# Nanobody substitutions at a helical face of a PqqD family protein

The binder covers a largely helical surface of its target, a PqqD family protein from Pseudomonadota, where acidic side chains are interspersed with small nonpolar ones. The binder is a nanobody, a single antibody domain with three variable loops, CDR1 to CDR3. All structures and binding outcomes here are computed predictions, not measurements.

Target sequence: MQYRPNEPDVVSEILDGEAVVIHLQSGTYYSLRDAALDVWQGLAAGWTADDIAACLADDAGVARESVAEPVADFVAQLVAEELVVPYATAGRDAARPFAPRGVFAAPQLQKFTDMQEMLLIDPIHEVTEAGWPIKNPKAE

Starting binder sequence: QVQLVESGGGLVRTGGSLRLSCAASGSIPGRYLMKWYRQAPGLQREWIATITAKGVVLYASSVEGRFTGSRENEETVYLYLNNLEPEDTAVYYCEVMLFGSNESYWGQGTQVTVSS

Folding the sequences together gives this model.
């Protein structure tokens, strides 16, 4: 089964190693970095979760089995948030849609109710807004 | 507190089929995924399938095409095991995994034994 971004209801823009994804119907914002960004780009290029997982595992030099489940769980979360939809017709770009990272960590879906909350949270560190400097879009 | 109960395991011959079920009871806090795993004696637990609230299923490559997951309702999922082989002998577990926190609740497991 293939999945693709839920356009036009979902829009995204990639900047500085992060996809900012917006669901226009719910008004919800999402931040995707690292493996989450790679999976997002892979799905947008028509790659299956299995193909993406295999590619990420090869890049990191780890067993495919250790990557397949976290990737599948992340895709399931994207589906549940209506950020991606089933794509009935097979077809994909042959060229890989993301650069090798050399490491793998489970992709994370970081959700915000508005843009101000998103800017207050450091996407690299899953800490509270109260005491942690964010990786600040303003600094870039 | 969330309780998970798997059932439908048993003894079956090679080539046979079984339907496993997992029923959740109690209040599940927030949004969640339901997942199937198995663990054969002396092996690490193996992920089998992840099932969304809307019944979308993602499978491990090792079982795709032979096993089918489905969701009956918010609290109950199935795993259909087809064309069973002795290598499928394991305890099969259900997990509820919460979004965001990745906190988990586990069932006790149900034994599947496939004879030659």
């Amino acid at each position: 089964m293939q999945y693709r971004p839920n356009e036009p209801d979902v829009v995204s823009e990639i900047l500085d190693g992060e996809a900012v994804v917006i669901h226009l119907q719910s008004g919800t914002y999402y931040s995707l970095r690292d493996a989450a960004l790679d999976v997002w780009q892979g799905l947008a290029a028509g790659w299956t979760a299995d193909d993406i997982a295999a590619c990420l595992a090869d890049d990191a030099g780890v067993a495919r089995e250790s990557v397949a489940e976290p990737v599948a769980d992340f895709v399931a979360q994207l589906v549940a948030e209506e950020l991606v939809v089933p794509y009935a017709t097979a077809g994909r770009d042959a060229a890989r849609p993301f650069a090798p990272r050399g490491v793998f960590a489970a992709p994370q879906l970081q959700k915000f109710t508005d843009m101000q909350e998103m800017l207050l949270i450091d996407p690299i560190h899953e800490v509270t807004e109260a005491g942690w400097p964010i990786k600040n879009p303003k600094a870039e | 507190q969330v309780q998970l109960v798997e059932s439908g395991g048993g003894l079956v011959r090679t080539g046979g089929s079984l339907r496993l079920s997992c029923a959740a009871s109690g209040s599940i806090p927030g949004r969640y995924l339901m997942k199937w795993y198995r663990q054969a004696p002396g092996l690490q637990r193996e992920w089998i399938a992840t099932i969304t609230a809307k019944g979308v299923v993602l499978y491990a490559s090792s079982v795709e095409g032979r096993f089918t997951g489905s969701r009956e309702n918010e609290e109950t999922v199935y795993l259909y095991l087809n064309n069973l082989e002795p290598e499928d002998t394991a305890v099969y577990y259900c997990e509820v995994m919460l979004f965001g926190s990745n906190e988990s609740y586990w069932g006790q497991g149900t034994q599947v034994t496939v004879s030659s």

Residues are numbered sequentially along each chain, not by an antibody convention. The covered surface centres on the target's helix from Ala68 to Glu81, with Tyr3, Glu82 and Lys111 nearby. Each variant makes one substitution in the current lead, the best design so far, and is compared with it.

## Leu33 to Tyr

In the starting design, the binder's Leu33, in CDR1, lies against the target's Asp73 and Ala76. The complex between the target and the Tyr33 variant is predicted to hold together less tightly than that of the current lead. No reliable binding arrangement emerges, so the new contacts are unknown. A long, rigid ring may fit poorly where the compact leucine meets the helix.

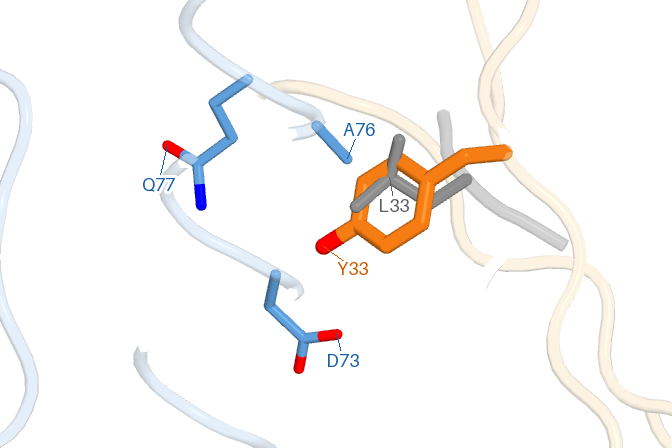
Leu33 to Tyr near the target's Asp73, Ala76 and Gln77, with the old side chain in gray, the new one in orange and target residues in blue. In every panel, a dashed line is a polar contact in that particular model; the discussion ignores those that don't recur across predictions.

## Lys35 to His

The binder's Lys35, in CDR1, rests against the target's Glu69 and Asp73 and forms salt bridges, or pairings of opposite charges, with both. With His35 in place, the binder is predicted to underperform the current lead. Its position on the target becomes uncertain. Histidine is shorter than lysine and mostly uncharged at neutral pH, so it probably cannot sustain those pairings.

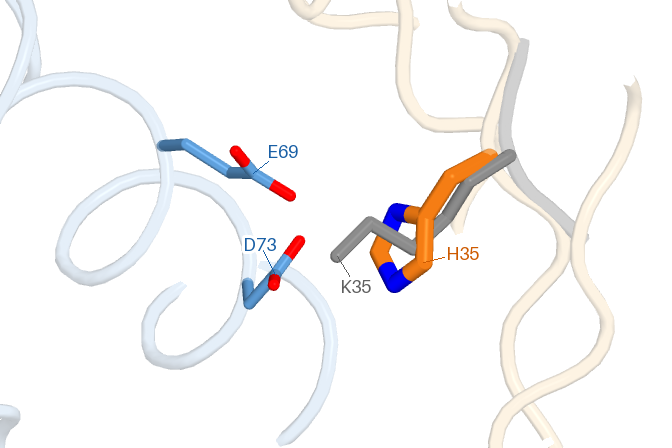
Lys35 to His, laid onto the earlier design's pose, with the target's Glu69 and Asp73.

## Thr50 to Ile

The binder's Thr50, in CDR2, makes a hydrogen bond to the target's Asp73. Isoleucine here may render the binder less potent than the current lead, according to the prediction. The model finds no dependable placement for it. Isoleucine keeps threonine's branched shape but is larger and lacks the hydroxyl, which may leave the aspartate facing a surface that cannot hydrogen bond.

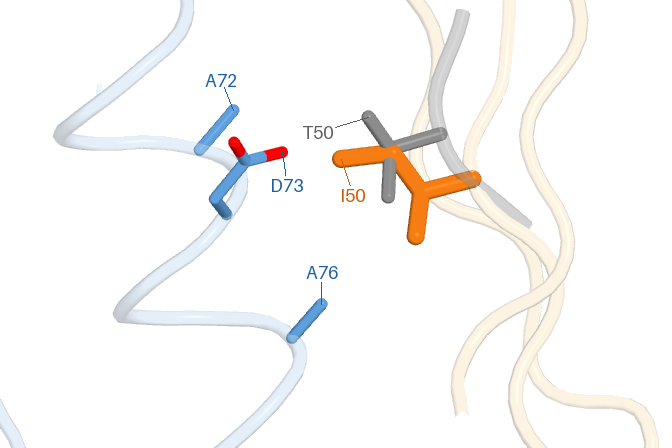
Thr50 to Ile beside the target's Ala72, Asp73 and Ala76.

## Arg31 to His

The binder's Arg31, in CDR1, lies against the target's Ala80, hydrogen bonds to its backbone and forms a salt bridge with Glu81. It also sits near the target's similarly charged Lys111. Versus the current lead, the His31 variant is predicted to bind worse. Its docking is unresolved. Any relief of repulsion from Lys111 seems insufficient to offset losing arginine's reach and charge.

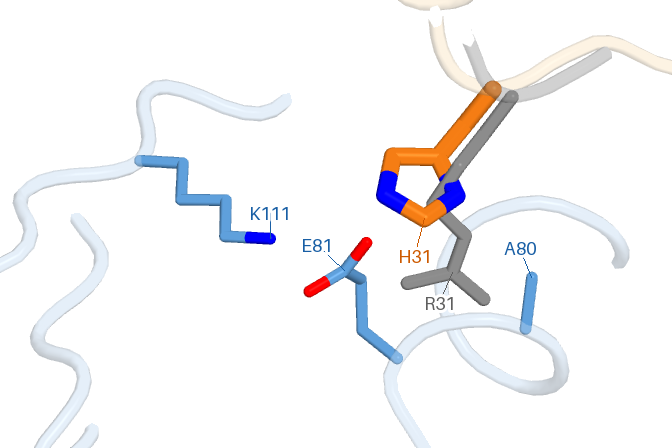
Arg31 to His with the target's Ala80, Glu81 and Lys111.

## Arg31 to Phe

Phenylalanine replaces the same binder arginine, which engages the target's Ala80 and Glu81. The Phe31 complex is expected to be weaker than that of the current lead, and its geometry is uncertain. The ring could in principle cover an alanine, but it offers neither charge nor a hydrogen bond donor. Both substitutions at this position suggest that the pairing with Glu81 matters.

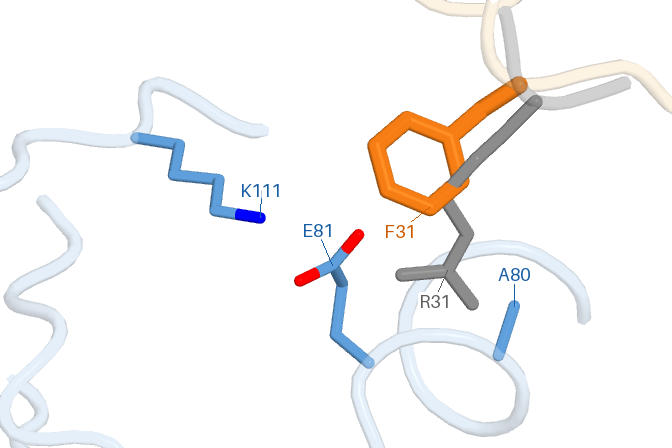
Arg31 to Phe, laid onto the earlier design's pose, with the target's Ala80, Glu81 and Lys111.

## Thr50 to Pro

Proline replaces the binder's Thr50, the hydrogen bond partner of the target's Asp73. With Pro50 in place, the binder falls behind the current lead in predicted binding. No trustworthy model of the complex results. Like isoleucine, proline has no hydroxyl, and its ring may also strain the backbone at the base of CDR2.

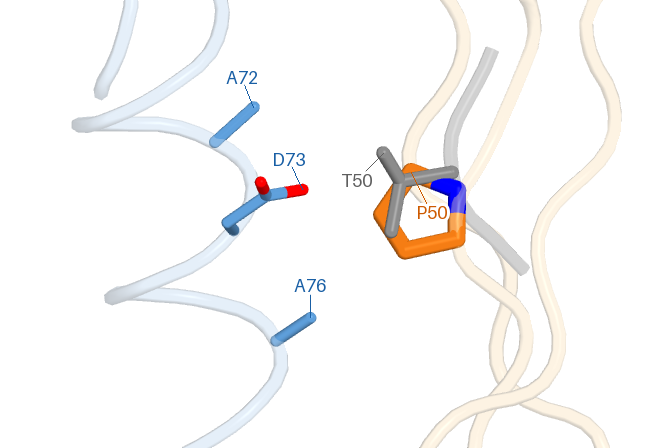
Thr50 to Pro next to the target's Ala72, Asp73 and Ala76.

## Thr50 to Lys

Here lysine takes the place of the binder's Thr50, exchanging the hydroxyl that bonds to the target's Asp73 for a positive charge. The substitution is predicted to make the binder less potent than the current lead. The variant has no well-defined position on the target. Although the charge complements aspartate, lysine may be too long for the site, and the binder's Lys35 already pairs with Asp73.

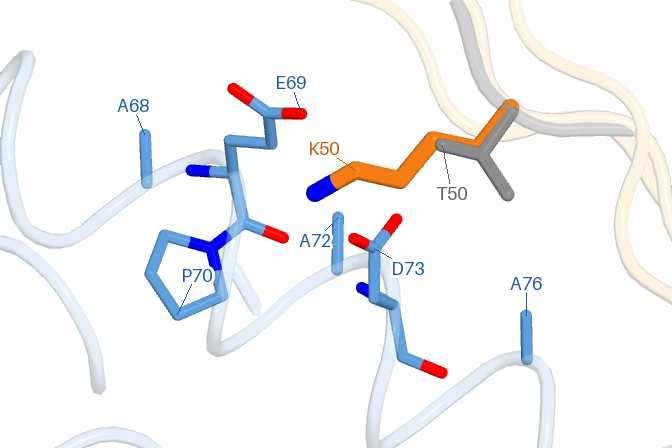
Thr50 to Lys, laid onto the earlier design's pose, with the target's Glu69, Asp73 and neighbouring residues.

## Phe99 to Tyr

The binder's Phe99, in CDR3, sits against the target's Gln77 and Ala80. Versus the current lead, the Tyr99 variant is predicted to bind far better, and it becomes the new lead.

Tyr99 keeps the contact with Gln77 and gains a hydrogen bond to the target's Glu81, but no longer rests on Ala80. The binder's Arg31 also loses its contact and backbone hydrogen bond with Ala80. Tyrosine differs from phenylalanine only by a hydroxyl, a good donor to a carboxylate, so the bond to Glu81 is the likely source of the gain.

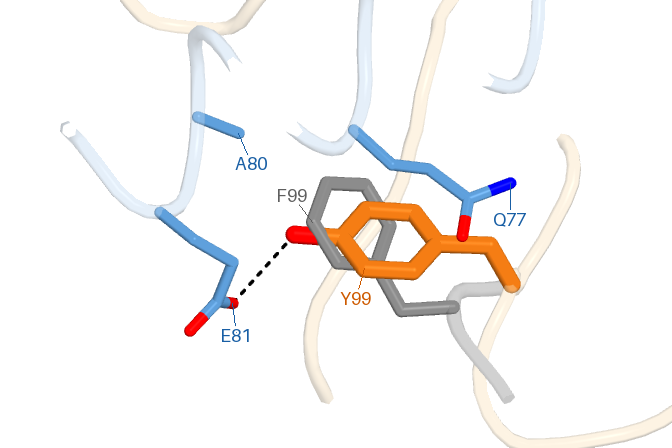
Phe99 to Tyr with the target's Gln77, Ala80 and Glu81.

## Tyr59 to Phe

The binder's Tyr59, in CDR2, only grazes the target's Asp50. The Phe59 variant is predicted to form a looser complex than the current lead, which now carries Tyr99. Phenylalanine makes the same marginal contact, so the interface does not explain the loss from removing this hydroxyl.

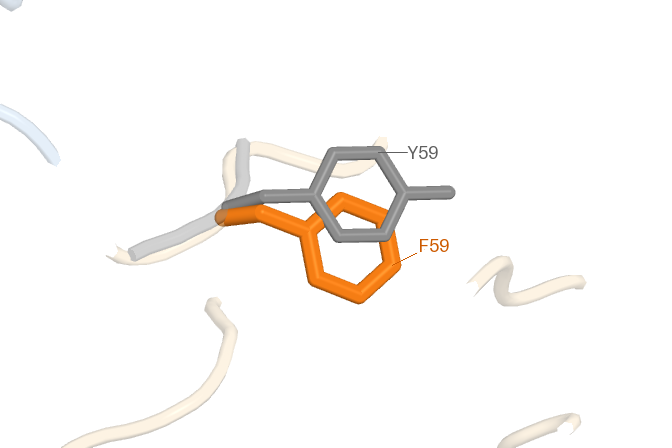
Tyr59 to Phe, with no target residue close enough to be drawn.

## Leu58 to Tyr

The binder's Leu58, in CDR2, covers a nonpolar patch formed by the target's Ala72, Val75 and Ala76. With Tyr58 in place, the binder is predicted to underperform the current lead by a wide margin. The model cannot place it reliably. A branched aliphatic side chain probably matches this patch in a way that a larger, flat ring with a polar tip cannot.

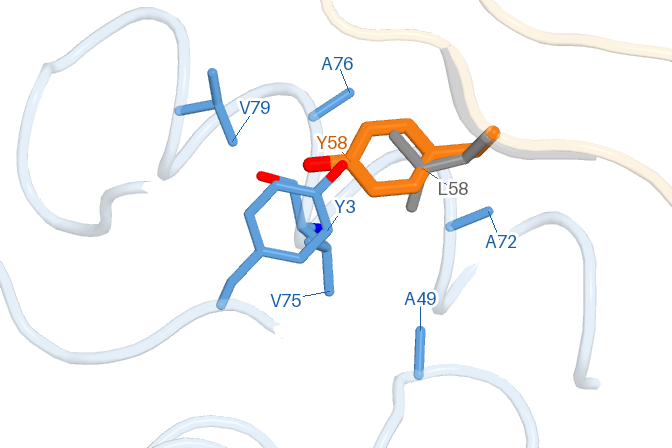
Leu58 to Tyr, laid onto the earlier design's pose, with target residues including Ala72, Val75 and Ala76.

## Thr50 to Lys, with Tyr99 present

Lysine again replaces the binder's Thr50 and its hydrogen bond to the target's Asp73, this time in the design carrying Tyr99. The prediction makes this variant far less potent than the current lead, again with no settled binding arrangement. Tyr99 therefore does not rescue the substitution. Taken together, isoleucine, proline and lysine suggest that the site needs a small side chain able to hydrogen bond.

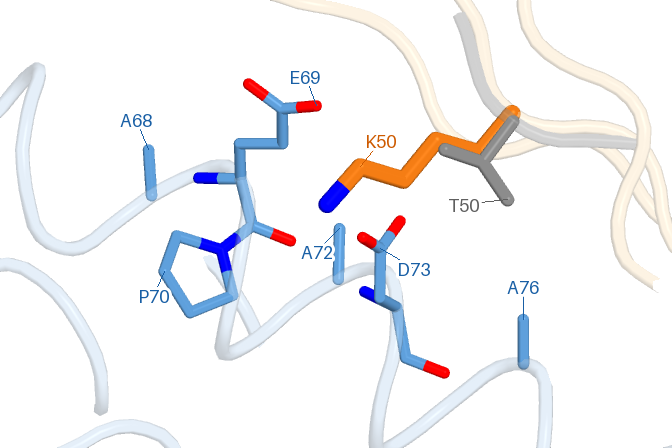
Thr50 to Lys in the Tyr99 design, laid onto the earlier pose, with the target's Glu69, Asp73 and neighbouring residues.

## Leu33 to Ser

Serine replaces the binder's Leu33, which lies against the target's Asp73 and Ala76. Versus the current lead, the variant is expected to bind far worse. Its orientation on the target is left in doubt. Serine is small and polar and probably leaves Ala76 poorly covered. Since the larger tyrosine also loses ground, the position appears to need a nonpolar side chain of intermediate size.

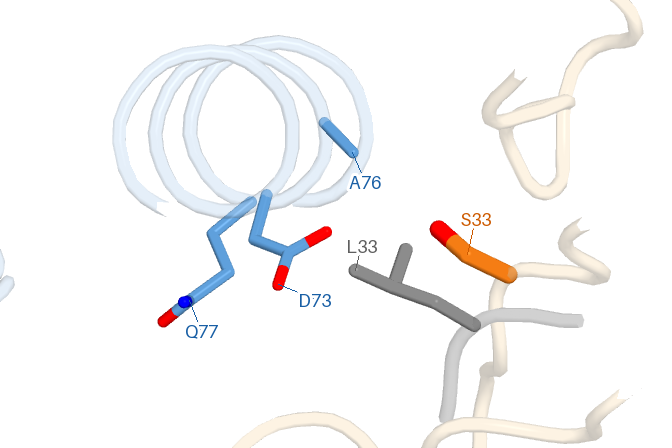
Leu33 to Ser near the target's Asp73, Ala76 and Gln77.

## Leu58 to Gln

Glutamine, similar in size to leucine, replaces the binder's Leu58 over the target's Ala72, Val75 and Ala76. The resulting complex is predicted to be much weaker than that of the current lead. No credible arrangement is found. An amide would give up its bonds to water with little compensation from these nonpolar side chains. With the tyrosine result, this suggests that both shape and nonpolar character count here.

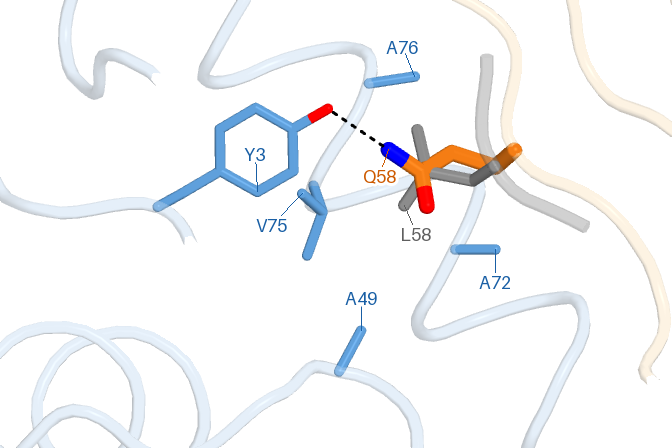
Leu58 to Gln among the target's Tyr3, Ala49, Ala72, Val75 and Ala76.

## Tyr99 to Glu

The binder's Tyr99 contacts the target's Gln77 and hydrogen bonds to Glu81. With Glu99 in place, the binder trails the current lead in predicted binding. Glutamate still touches Gln77, but the bond to Glu81 disappears, and the binder's Leu33 loses contact with the target's Ala76. A charged carboxylate cannot donate a hydrogen bond and may repel Glu81, which supports the inferred role of the tyrosine hydroxyl. Tyr99 stays.

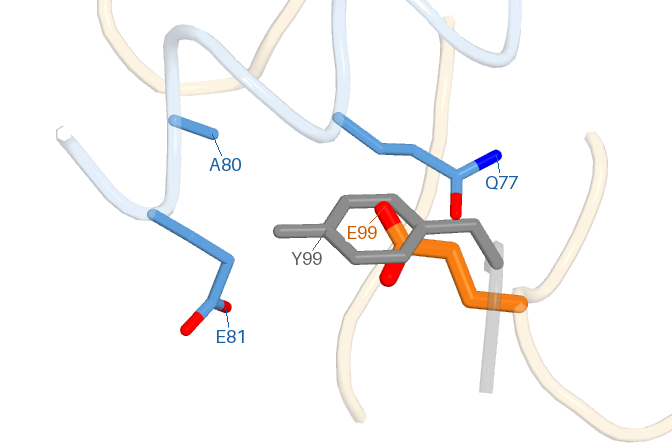
Tyr99 to Glu with the target's Gln77, Ala80 and Glu81.

## Met97 to Leu

The binder's Met97, in CDR3, rests against the target's Asp73. Leucine is predicted to render the binder more potent than the current lead, and it is carried forward alongside Tyr99. Leu97 only brushes Asp73, so the contacts do not account for the gain. One possibility is that a side chain less flexible than methionine has less freedom to lose on binding.

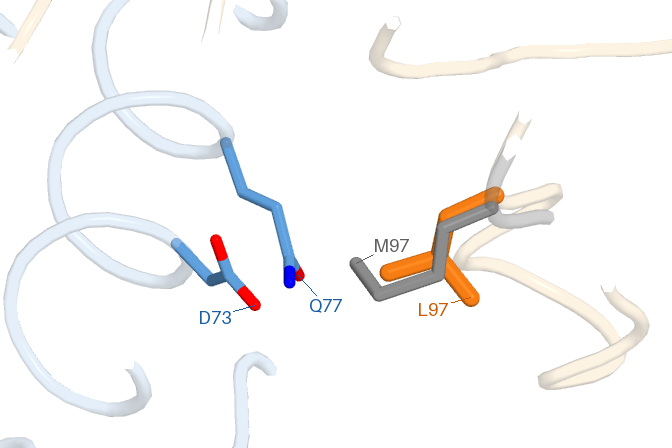
Met97 to Leu beside the target's Asp73 and Gln77.

## Leu97 to Trp

Tryptophan replaces the binder's Leu97, which makes only faint contact with the target's Asp73. Versus the current lead, the Trp97 variant is predicted to bind better, and it takes over as the lead.

The indole ring lies against both Asp73 and Gln77 of the target. Elsewhere, the binder's Leu33 loses contact with Asp73, and its Arg31 no longer presses against Glu81, although their salt bridge remains. The broad, rigid ring plausibly covers enough of the helix to outweigh these losses.

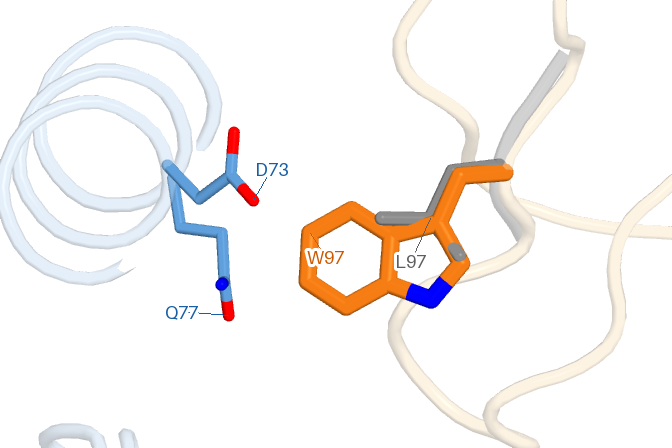
Leu97 to Trp beside the target's Asp73 and Gln77.

## Pro29 to Gly

The binder's Pro29, in CDR1, has no persistent contact with the target. The Gly29 variant is predicted to bind about as tightly as the current lead, which is retained. Glycine makes no lasting contact either, and any added loop flexibility appears to matter little.

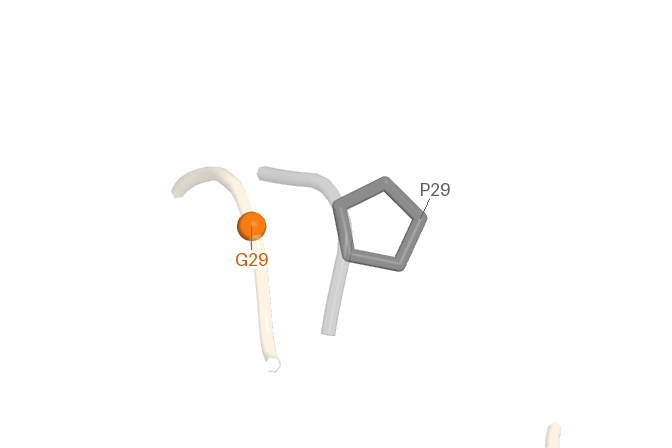
Pro29 to Gly, with no target residue close enough to be drawn.

## The resulting design

The best design overall carries Met97 to Trp, reached by way of leucine, and Phe99 to Tyr, both in CDR3. It is predicted to bind far better than the starting design, and its interface is modelled with confidence.

Final binder sequence: QVQLVESGGGLVRTGGSLRLSCAASGSIPGRYLMKWYRQAPGLQREWIATITAKGVVLYASSVEGRFTGSRENEETVYLYLNNLEPEDTAVYYCEVWLYGSNESYWGQGTQVTVSS

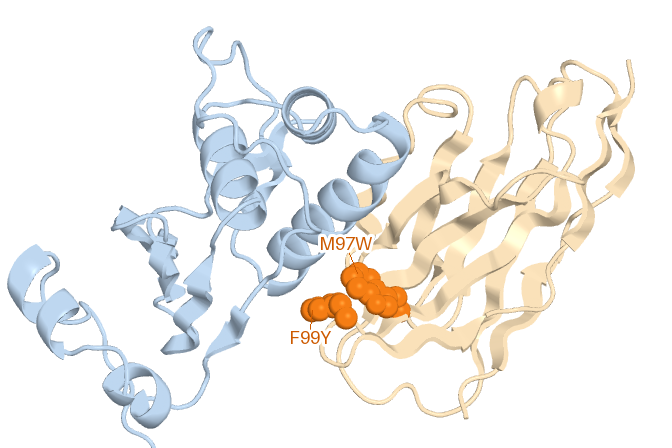
The whole final complex, with the target in pale blue, the binder in pale orange and the side chains that differ from the start as orange spheres.

## What this target wants from a binder

The predictions favor a binder that meets the helix's acidic residues with positive charges and hydrogen bond donors. The binder's Lys35 pairs with the target's Glu69 and Asp73, Arg31 pairs with Glu81, and the small hydroxyl side chain of Thr50 bonds to Asp73. For the target's nonpolar patch of Ala72, Val75 and Ala76, they favor medium-sized aliphatic side chains, with leucine preferred at binder positions 33 and 58. In CDR3 they favor large aromatics: Trp97 across the target's Asp73 and Gln77, and Tyr99 against Gln77 with its hydroxyl reaching Glu81.

The binder's Tyr37, Trp47, Thr52, Lys54 and Val56 also contribute to the modelled interface, but they are not varied, so their preferences remain unknown. Position 29 tolerates glycine, while position 59 favors tyrosine over phenylalanine for reasons the contacts do not reveal.

The predictions argue against trading the binder's Arg31 or Lys35 for mostly neutral rings, putting bulky or polar side chains at 33 or 58, and placing an acid at 99. They also disfavor giving up the hydroxyl at 50, even for a positive charge, which suggests that matching the target's charge is not enough unless the side chain also fits.